# A helical minibinder against a Streptomyces DUF317 protein

The starting design was a 74-residue minibinder of four helices, resting mainly through its second and fourth on a DUF317 domain-containing protein from Streptomyces. All structures and binding outcomes described here were computed rather than measured.

Target sequence: MQDPRPVDLAARPDLAAALDAVNRDLAATLPEAGPMRLMWTPSDDEDIPDQYHAALPDDRWHAGVQDPDAACIAEAAQETVQAVLWHVWPVRLEHRTGVHARAEADERAVWWCRVGEGHVLCEVGELAQTLPGKQRRALRRKERRREG

Starting binder: SEEERERRDLEEARRILEELKETRSPKTAQELKGKFARFVYDNDISLEKLGKEYKDDEELKELAEEFVRNVEKQ

Modelled complex:
């Protein structure tokens, strides 16, 4: 078994964008968990595809995904947070219910909420828009302080 | 009924925590933690009830309280 290797994000700008979106969501809602890095593990078995995973800054991670797209990257990050840090993330605050990463028809990744008949909550990377106004104002103040 | 579903969900959540308590494998423990977290959010399990439910086993109670504290940090 080979050690995980960093994904070459310069060669995969689609994955770089997906990771950046996930890290924006972590920064807004669970800042102590990120930023995550995207890793891959080559398979030694021709019948088993290479695995990709999102790793915490300290290199811990959980089950990988195959054939990564933006929704799969969000799912990999979710799996790592939940299994390693033992959280429900992302959480829809007003209902304390979890959400799922999904690919839309145009391949955009969204957070999907199953409440009712199910609906798109927001795009991956836009989770801050779903926070109550008090929390959005607090987040903007933190970002200004870091920049200043 | 909603009450019967909730009771079944709390029983299943307990089973996952019992497996977690018993495993020696770090990889299996991590898998069970992920399974527990996903089960809780998929079924809208009350965090308040979860933190109170397992009083008969201090170790299970401590695990459930740890999880609830983690979620409440968000």
């Amino acid at each position: 078994m080979q050690d995980p290797r960093p994904v070459d994000l310069a060669a995969r700008p689609d994955l770089a964008a997906a990771l950046d979106a996930v890290n924006r969501d972590l920064a807004a809602t669970l800042p102590e968990a990120g930023p995550m890095r995207l890793m891959w593990t080559p398979s030694d078995d021709e019948d088993i595809p290479d695995q990709y995973h999102a790793a915490l800054p300290d290199d811990r991670w959980h089950a990988g995904v195959q054939d990564p797209d933006a929704a799969c990257i969000a799912e990999a990050a979710q799996e790592t947070v939940q299994a390693v840090l033992w959280h429900v993330w992302p959480v829809r605050l007003e209902h304390r219910t979890g959400v799922h990463a999904r690919a839309e028809a145009d391949e955009r990744a969204v957070w999907w909420c199953r409440v009712g008949e199910g609906h798109v909550l927001c795009e991956v990377g836009e989770l801050a828009q779903t926070l109550p106004g008090k929390q959005r104002r607090a987040l903007r103040r933190k970002e200004r302080r870091r920049e200043g | 009924s909603e009450e019967e579903r909730e009771r079944r969900d709390l029983e299943e959540a307990r089973r996952i925590l019992e497996e977690l308590k018993e495993t020696r494998s770090p990889k299996t423990a991590q898998e069970l933690k992920g399974k527990f977290a996903r089960f809780v959010y998929d079924n809208d399990i009350s965090l308040e009830k979860l933190g109170k439910e397992y009083k008969d086993d201090e170790e299970l109670k401590e695990l459930a309280e740890e999880f609830v504290r983690n979620v409440e940090k968000q």

The interface centred on W86, in a target loop, surrounded by binder residues L17, L20, K33, F36, L63, E66 and F67. Along binder helix 2, Q30 hydrogen-bonded to the target's H62 and the backbone of W61, A37 lay against Q82, and R38 formed a salt bridge with E79. Just beyond that helix, binder D44 paired with target R114. Each trial made one or more swaps in the best design so far, called the template.

## Helix 4 and the tryptophan loop

Trial 1 made the swap F67L in helix 4, where the phenylalanine lay across target W86, H87 and V88. Predicted binding showed a loss relative to the template. Leucine reached the same residues, but binder L20 and L63 stopped packing against W86, and K33 lost its backbone hydrogen bond there. The cost may have come from this rearrangement around the tryptophan.

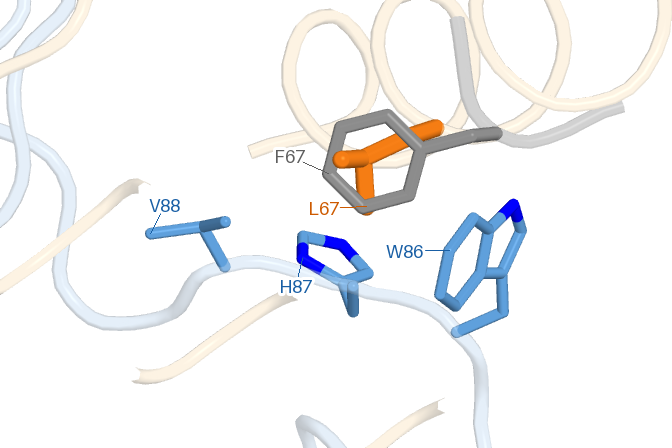
F67L beside target W86, H87 and V88, with the old side chain in gray, the new one in orange and target residues in blue. Dashes in these pictures mark polar contacts in a single prediction; a bond that most other predictions lack is treated as absent in the text.

Trial 2, F67H/N70M, changed the same phenylalanine along with N70, which hydrogen-bonded to the backbone of target W86 and, through its own backbone, to H87. Once the pair was introduced, the modelled interaction weakened sharply. The binder could not be placed reliably. Histidine is more polar than phenylalanine, and methionine lacks asparagine's hydrogen-bonding amide, so either could have contributed.

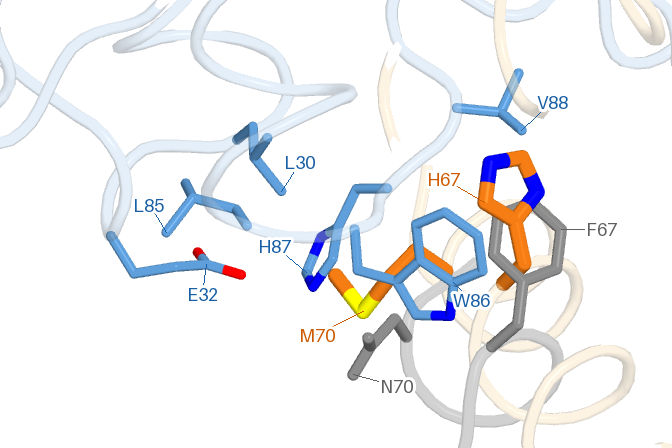
F67H/N70M with target L85, W86, H87 and V88.

Trial 3 combined F36A/D44P/E66K/F67Y. Binder F36, E66 and F67 all touched target W86, while D44 held the salt bridge to R114. Predicted affinity after these swaps was greatly reduced, and again no dependable pose emerged. Removing an aromatic neighbour of W86 and an ion pair together was plausibly costly, though the four effects could not be separated.

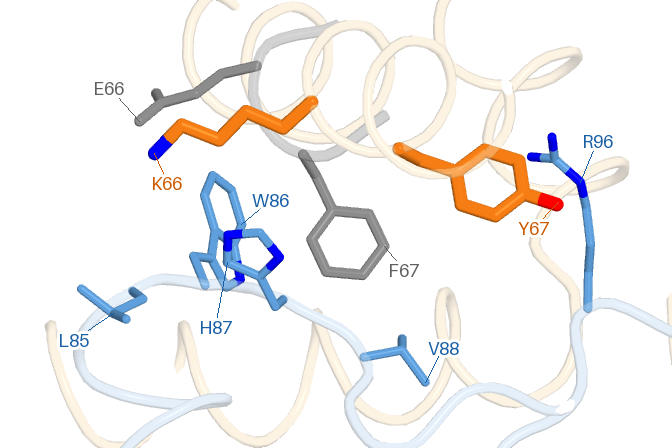
F67Y and E66K near target W86, H87 and V88, with the variant laid onto the earlier design's pose.

## Helix 2 and the margins of the interface

Trial 4 made A37L/Y41T/K55S/E59M. In helix 2, A37 touched target Q82, and Y41 lay against V88, G98 and H100; binder K55 and E59 had no lasting contact with the target. With these swaps made, the binder was predicted to grip more tightly, and it became the template.

The pose shifted. Binder L37 reached target W86 as well as Q82, T41 kept only G98, and M59 packed against W86 and made a backbone hydrogen bond to it. Binder L47 also arrived on target V88. The new seating may have mattered more than any one side chain.

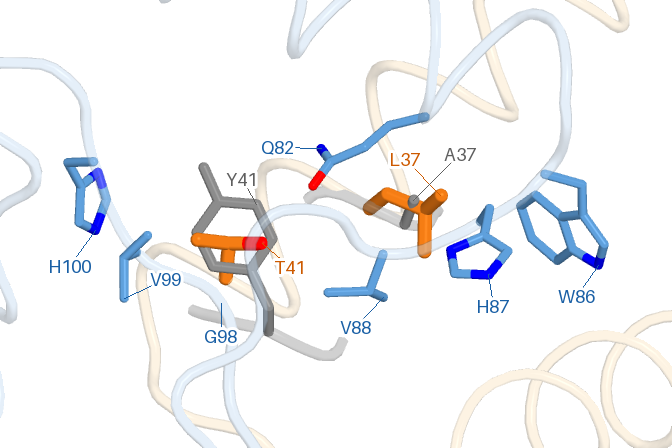
Y41T and A37L with target Q82, W86, V88, G98 and H100.

Trial 5 tested K73R near the binder's C-terminus, where the lysine only grazed target Q135. The variant was expected to bind about as tightly as the template, and it was not kept. Arginine formed a salt bridge with target E32, but an ion pair at the margin often gains little over leaving both charges in water.

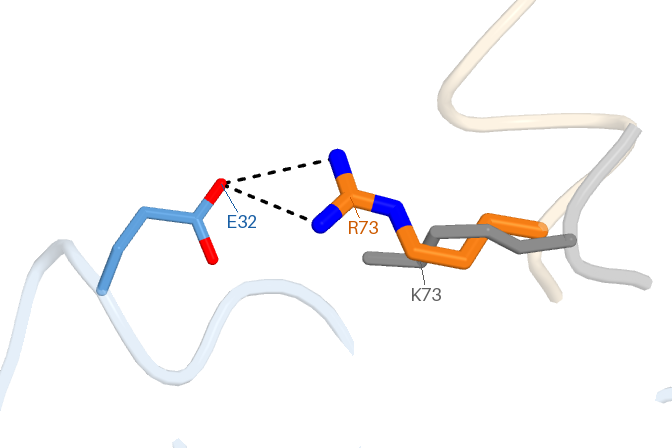
K73R and target E32.

Trial 6 made A13L in helix 1, at a position with no persistent target contact. Carrying it, the binder was predicted to bind better, and the swap was kept. Leucine did not engage the target either. Elsewhere, binder T41 exchanged its contact with target G98 for a backbone hydrogen bond to H100, and binder D44 settled against G98. Altered packing within the binder is a possible cause, but the contacts gave no direct explanation.

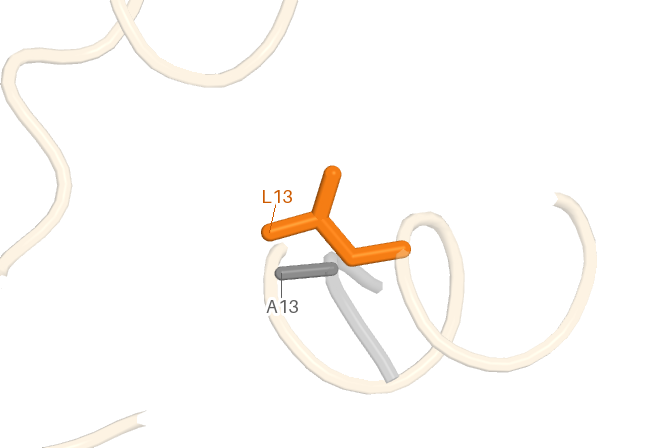
A13L, with no target residue close enough to be drawn.

## Helix 3 and the charged contacts

Trial 7 introduced D42T/L47F/E48D/E66R. Binder D42 made a backbone hydrogen bond to target R114, L47 rested on V88 and T97, and E48 brushed H95. Binder E66 touched target H87 and sat near the like charge of E32. The computed result for binding was a loss against the template.

The new contacts looked attractive nonetheless: F47 spread onto target V91 and R96, D48 paired with R96, and R66 hydrogen-bonded to the backbone of L85 and W86. However, binder V40 and D44 lost their hydrogen bonds to target T97, which may have outweighed those additions.

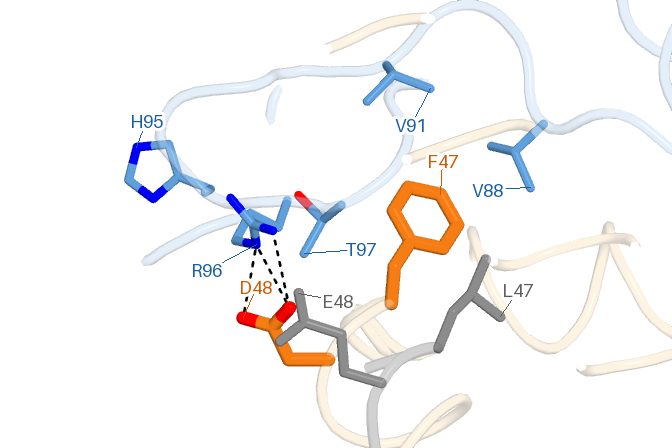
L47F and E48D with target V88, V91, H95, R96 and T97.

Trial 8 changed only the leucine lying on target V88 and T97, with L47K. Once lysine was introduced, the predicted interaction became far weaker, and no trustworthy placement was found. A charge probably fitted poorly where a nonpolar side chain had covered the target's valine.

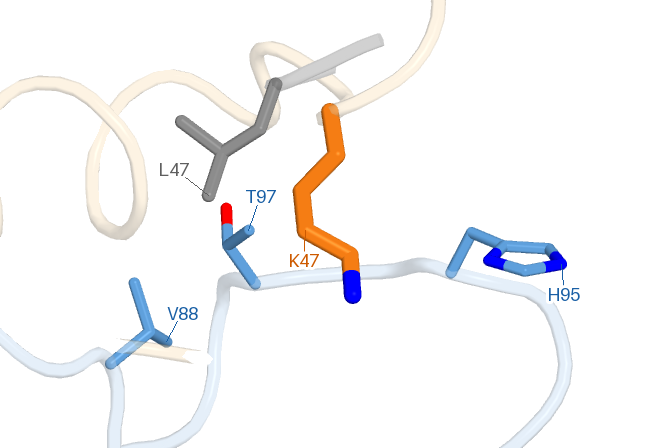
L47K near target V88, H95 and T97, with the variant laid onto the earlier design's pose.

Trial 9 made R38M, replacing the helix 2 arginine paired with target E79. Computed affinity fell steeply, and the pose became uncertain. Methionine keeps much of arginine's length but none of its charge, which suggested that this salt bridge helped hold the binder in register.

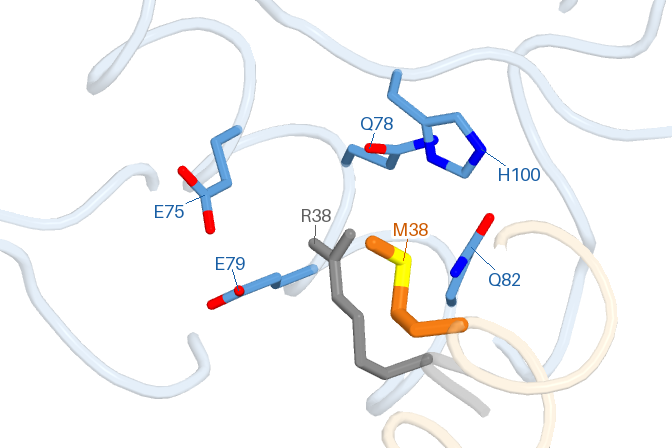
R38M with target E75, Q78, E79, Q82 and H100.

## The surface from target Q82 to V88

Trial 10 made L37A/S46N, restoring alanine where leucine touched target Q82 and W86, and changing a loop serine that had no regular target partner. The binder was then predicted to hold the target more tightly, and both swaps went into the template. A37 touched only Q82, and N46 just skimmed target R96. Binder L17 regained W86, T41 packed against H100, and D44 recovered its salt bridge with R114. The smaller side chain may have let helix 2 settle more favourably.

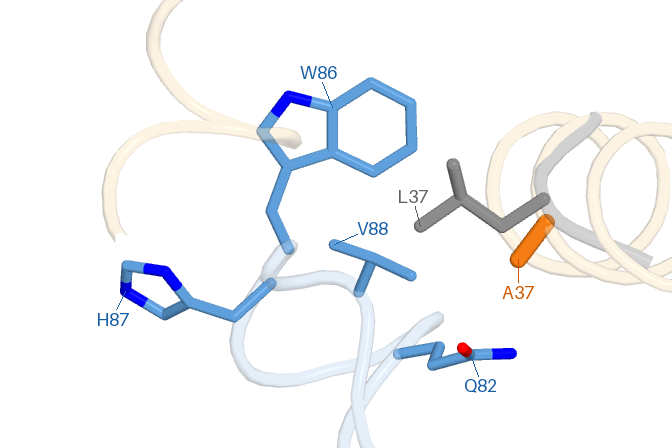
L37A with target Q82, W86, H87 and V88.

Trial 11 tested A37L alone, replacing the alanine on target Q82 while retaining N46. This variant was expected to bind more weakly than the template. Leucine added contacts with target W86, H87 and V88, but binder L17 left W86, L63 lost its backbone hydrogen bond there, and L47 no longer packed against T97. Bulk at position 37 apparently displaced other contacts. This isolated a preference for alanine in this template, and suggested that leucine need not have driven the gain in trial 4.

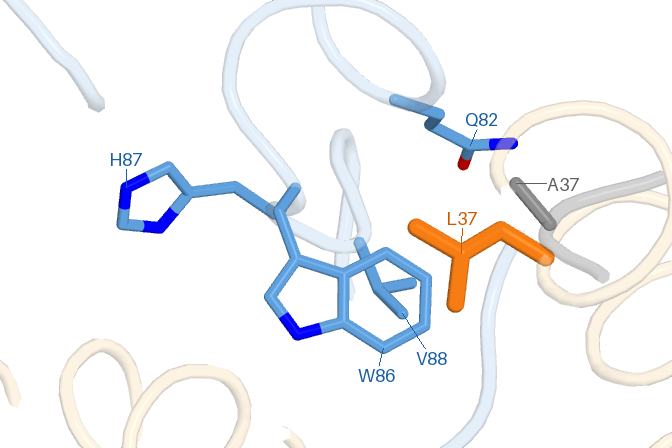
A37L with target Q82, W86, H87 and V88.

Trial 12 combined K35A/A37F/F67L/R69K. Binder K35 had no stable target contact, A37 touched Q82, and R69 grazed H87. Binder F67 covered target W86, H87 and V88 and shared a backbone hydrogen bond with V88. With these swaps, the binder was predicted to bind far worse. F37 now lay against the loop residues F67 had covered, while L67 touched only target V91; A35 and K69 made no steady contact. A large residue at 37 may again have displaced its neighbours, although it was not tested alone.

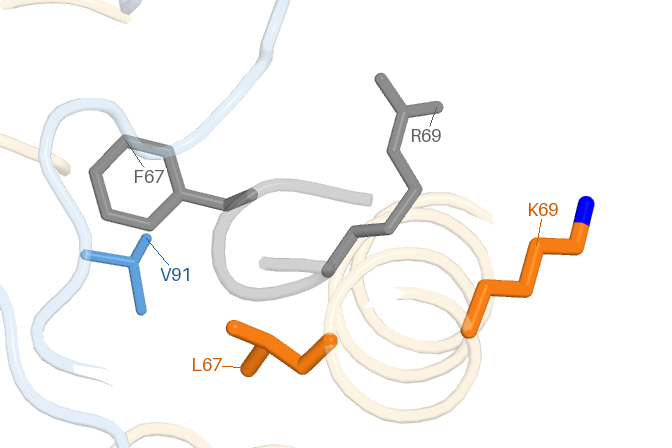
F67L and R69K with target V91, the old binder laid onto the new pose.

Trial 13 made F67V, again at the phenylalanine spanning target W86 to V88. Modelled binding came out roughly level with the template, which stayed unchanged. Valine kept only W86, but binder V40 picked up target V88, L20 reached W86, and E31 packed against H62, perhaps in compensation. The ring was therefore dispensable in this template. Size alone could not explain why valine was tolerated here when leucine had been unfavourable in the starting design.

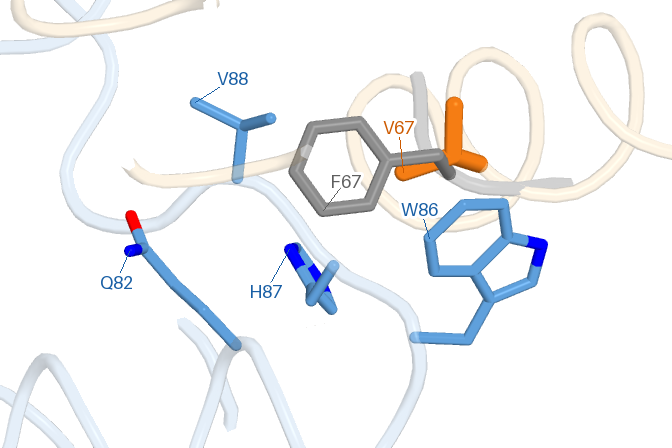
F67V with target Q82, W86, H87 and V88.

## The flanks of the tryptophan site

Trial 14 made E31K/L47D/L63R/R69M. Binder E31 and R69 lightly touched target H62 and H87, respectively, and L63 made a backbone hydrogen bond to W86. Binder L47 now lay against target V88, V91, R96 and T97. Once the swaps were in, the computed interaction weakened greatly.

D47 formed a salt bridge with target R96 but gave up the rest of the patch, and binder E48 lost its own bridge to R96. R63 kept the backbone bond, while K31 and M69 hardly met the target. As with L47K, charge at 47 was a plausible cause, though here the other swaps could share the blame.

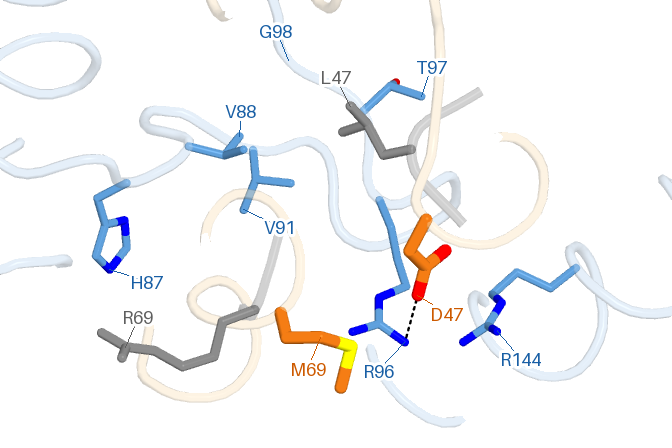
L47D and R69M with target H87, V88, V91, R96 and T97.

Trial 15 introduced K33F/G34Y/A37S/E66N. Binder K33 lay against target A83 and W86, G34 made glancing contact with H62 and A83, A37 touched Q82, and E66 touched W86. Predicted affinity was much reduced.

F33 kept the lysine's partners, S37 hydrogen-bonded to the backbone of Q82, and N66 scarcely reached W86. Y34 packed against target H62, E79 and A83 and hydrogen-bonded to E79. Meanwhile, binder R38 lost its salt bridge to E79, and Q30 its hydrogen bond to H62. The tyrosine may have intruded on those polar pairs, a reading consistent with R38M.

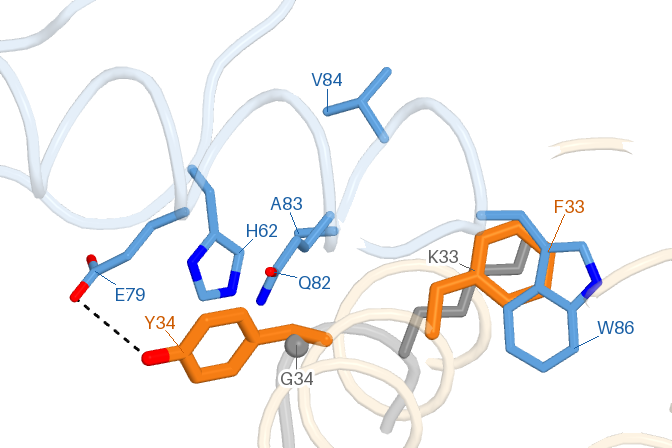
G34Y and K33F with target H62, E79, A83 and W86.

Trial 16 revisited K73R, with the lysine now lacking any steady target partner. The variant was expected to bind about as well as the template and was set aside. Arginine again paired with target E32, so this peripheral salt bridge appeared to add little in either background.

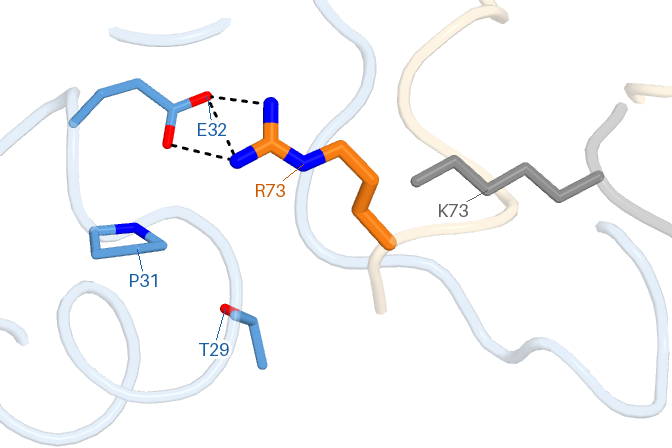
K73R with target T29, P31 and E32, the old binder laid onto the new pose.

Trial 17 made K33L, where the lysine stretched across target A83 and W86. Carrying leucine, the binder was predicted to bind worse than the template. L33 kept W86 but lost A83; binder Q30 also left A83, and L17 left W86. Lysine's long, flexible chain probably fitted this surface better than a shorter, branched one.

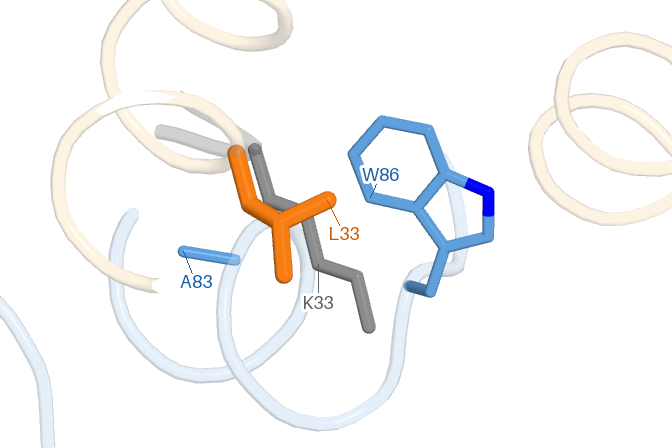
K33L with target A83 and W86.

## The interface as a whole

The best design was the template from trial 10, predicted to bind far better than the start and with a confidently modelled interface. It carried A13L/Y41T/S46N/K55S/E59M, position 37 having returned to alanine.

Final binder: SEEERERRDLEELRRILEELKETRSPKTAQELKGKFARFVTDNDINLEKLGKEYSDDEMLKELAEEFVRNVEKQ

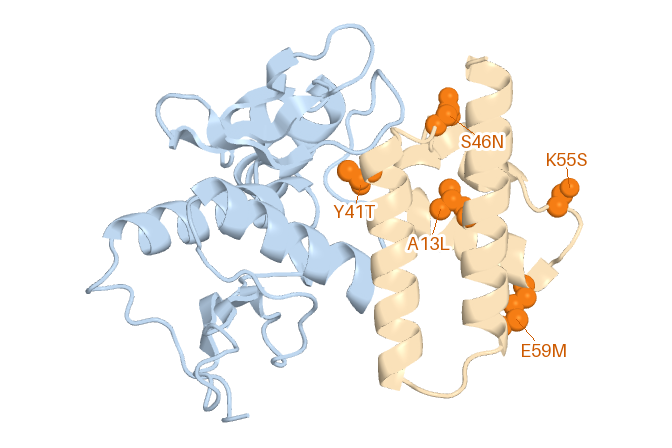
The whole final complex, with the target in pale blue, the binder in pale orange and side chains that differ from the start as orange spheres.

The predictions favoured a binder that surrounded target W86 with nonpolar surface, supplied by L17, F36, F67 and the carbon chains of K33 and E66. Lysine did better than leucine at 33, while 67 tolerated valine in the final template. On helix 2, they favoured a small residue at 37 and arginine at 38 facing target E79, with Q30 hydrogen-bonding to H62. Binder L47 suited the patch around target V88 and V91, flanked by the acidic D44 and E48, which paired with target R114 and R96. Leucine at 13 helped without steady contact, and was the only retained swap tested alone.

The predictions argued against charge at binder position 47, loss of the arginine at 38 and bulk at 37, and more tentatively against bulk at 34. Extra contacts from a new side chain were a poor guide, since they often came with the loss of established ones around target W86, E79 or T97.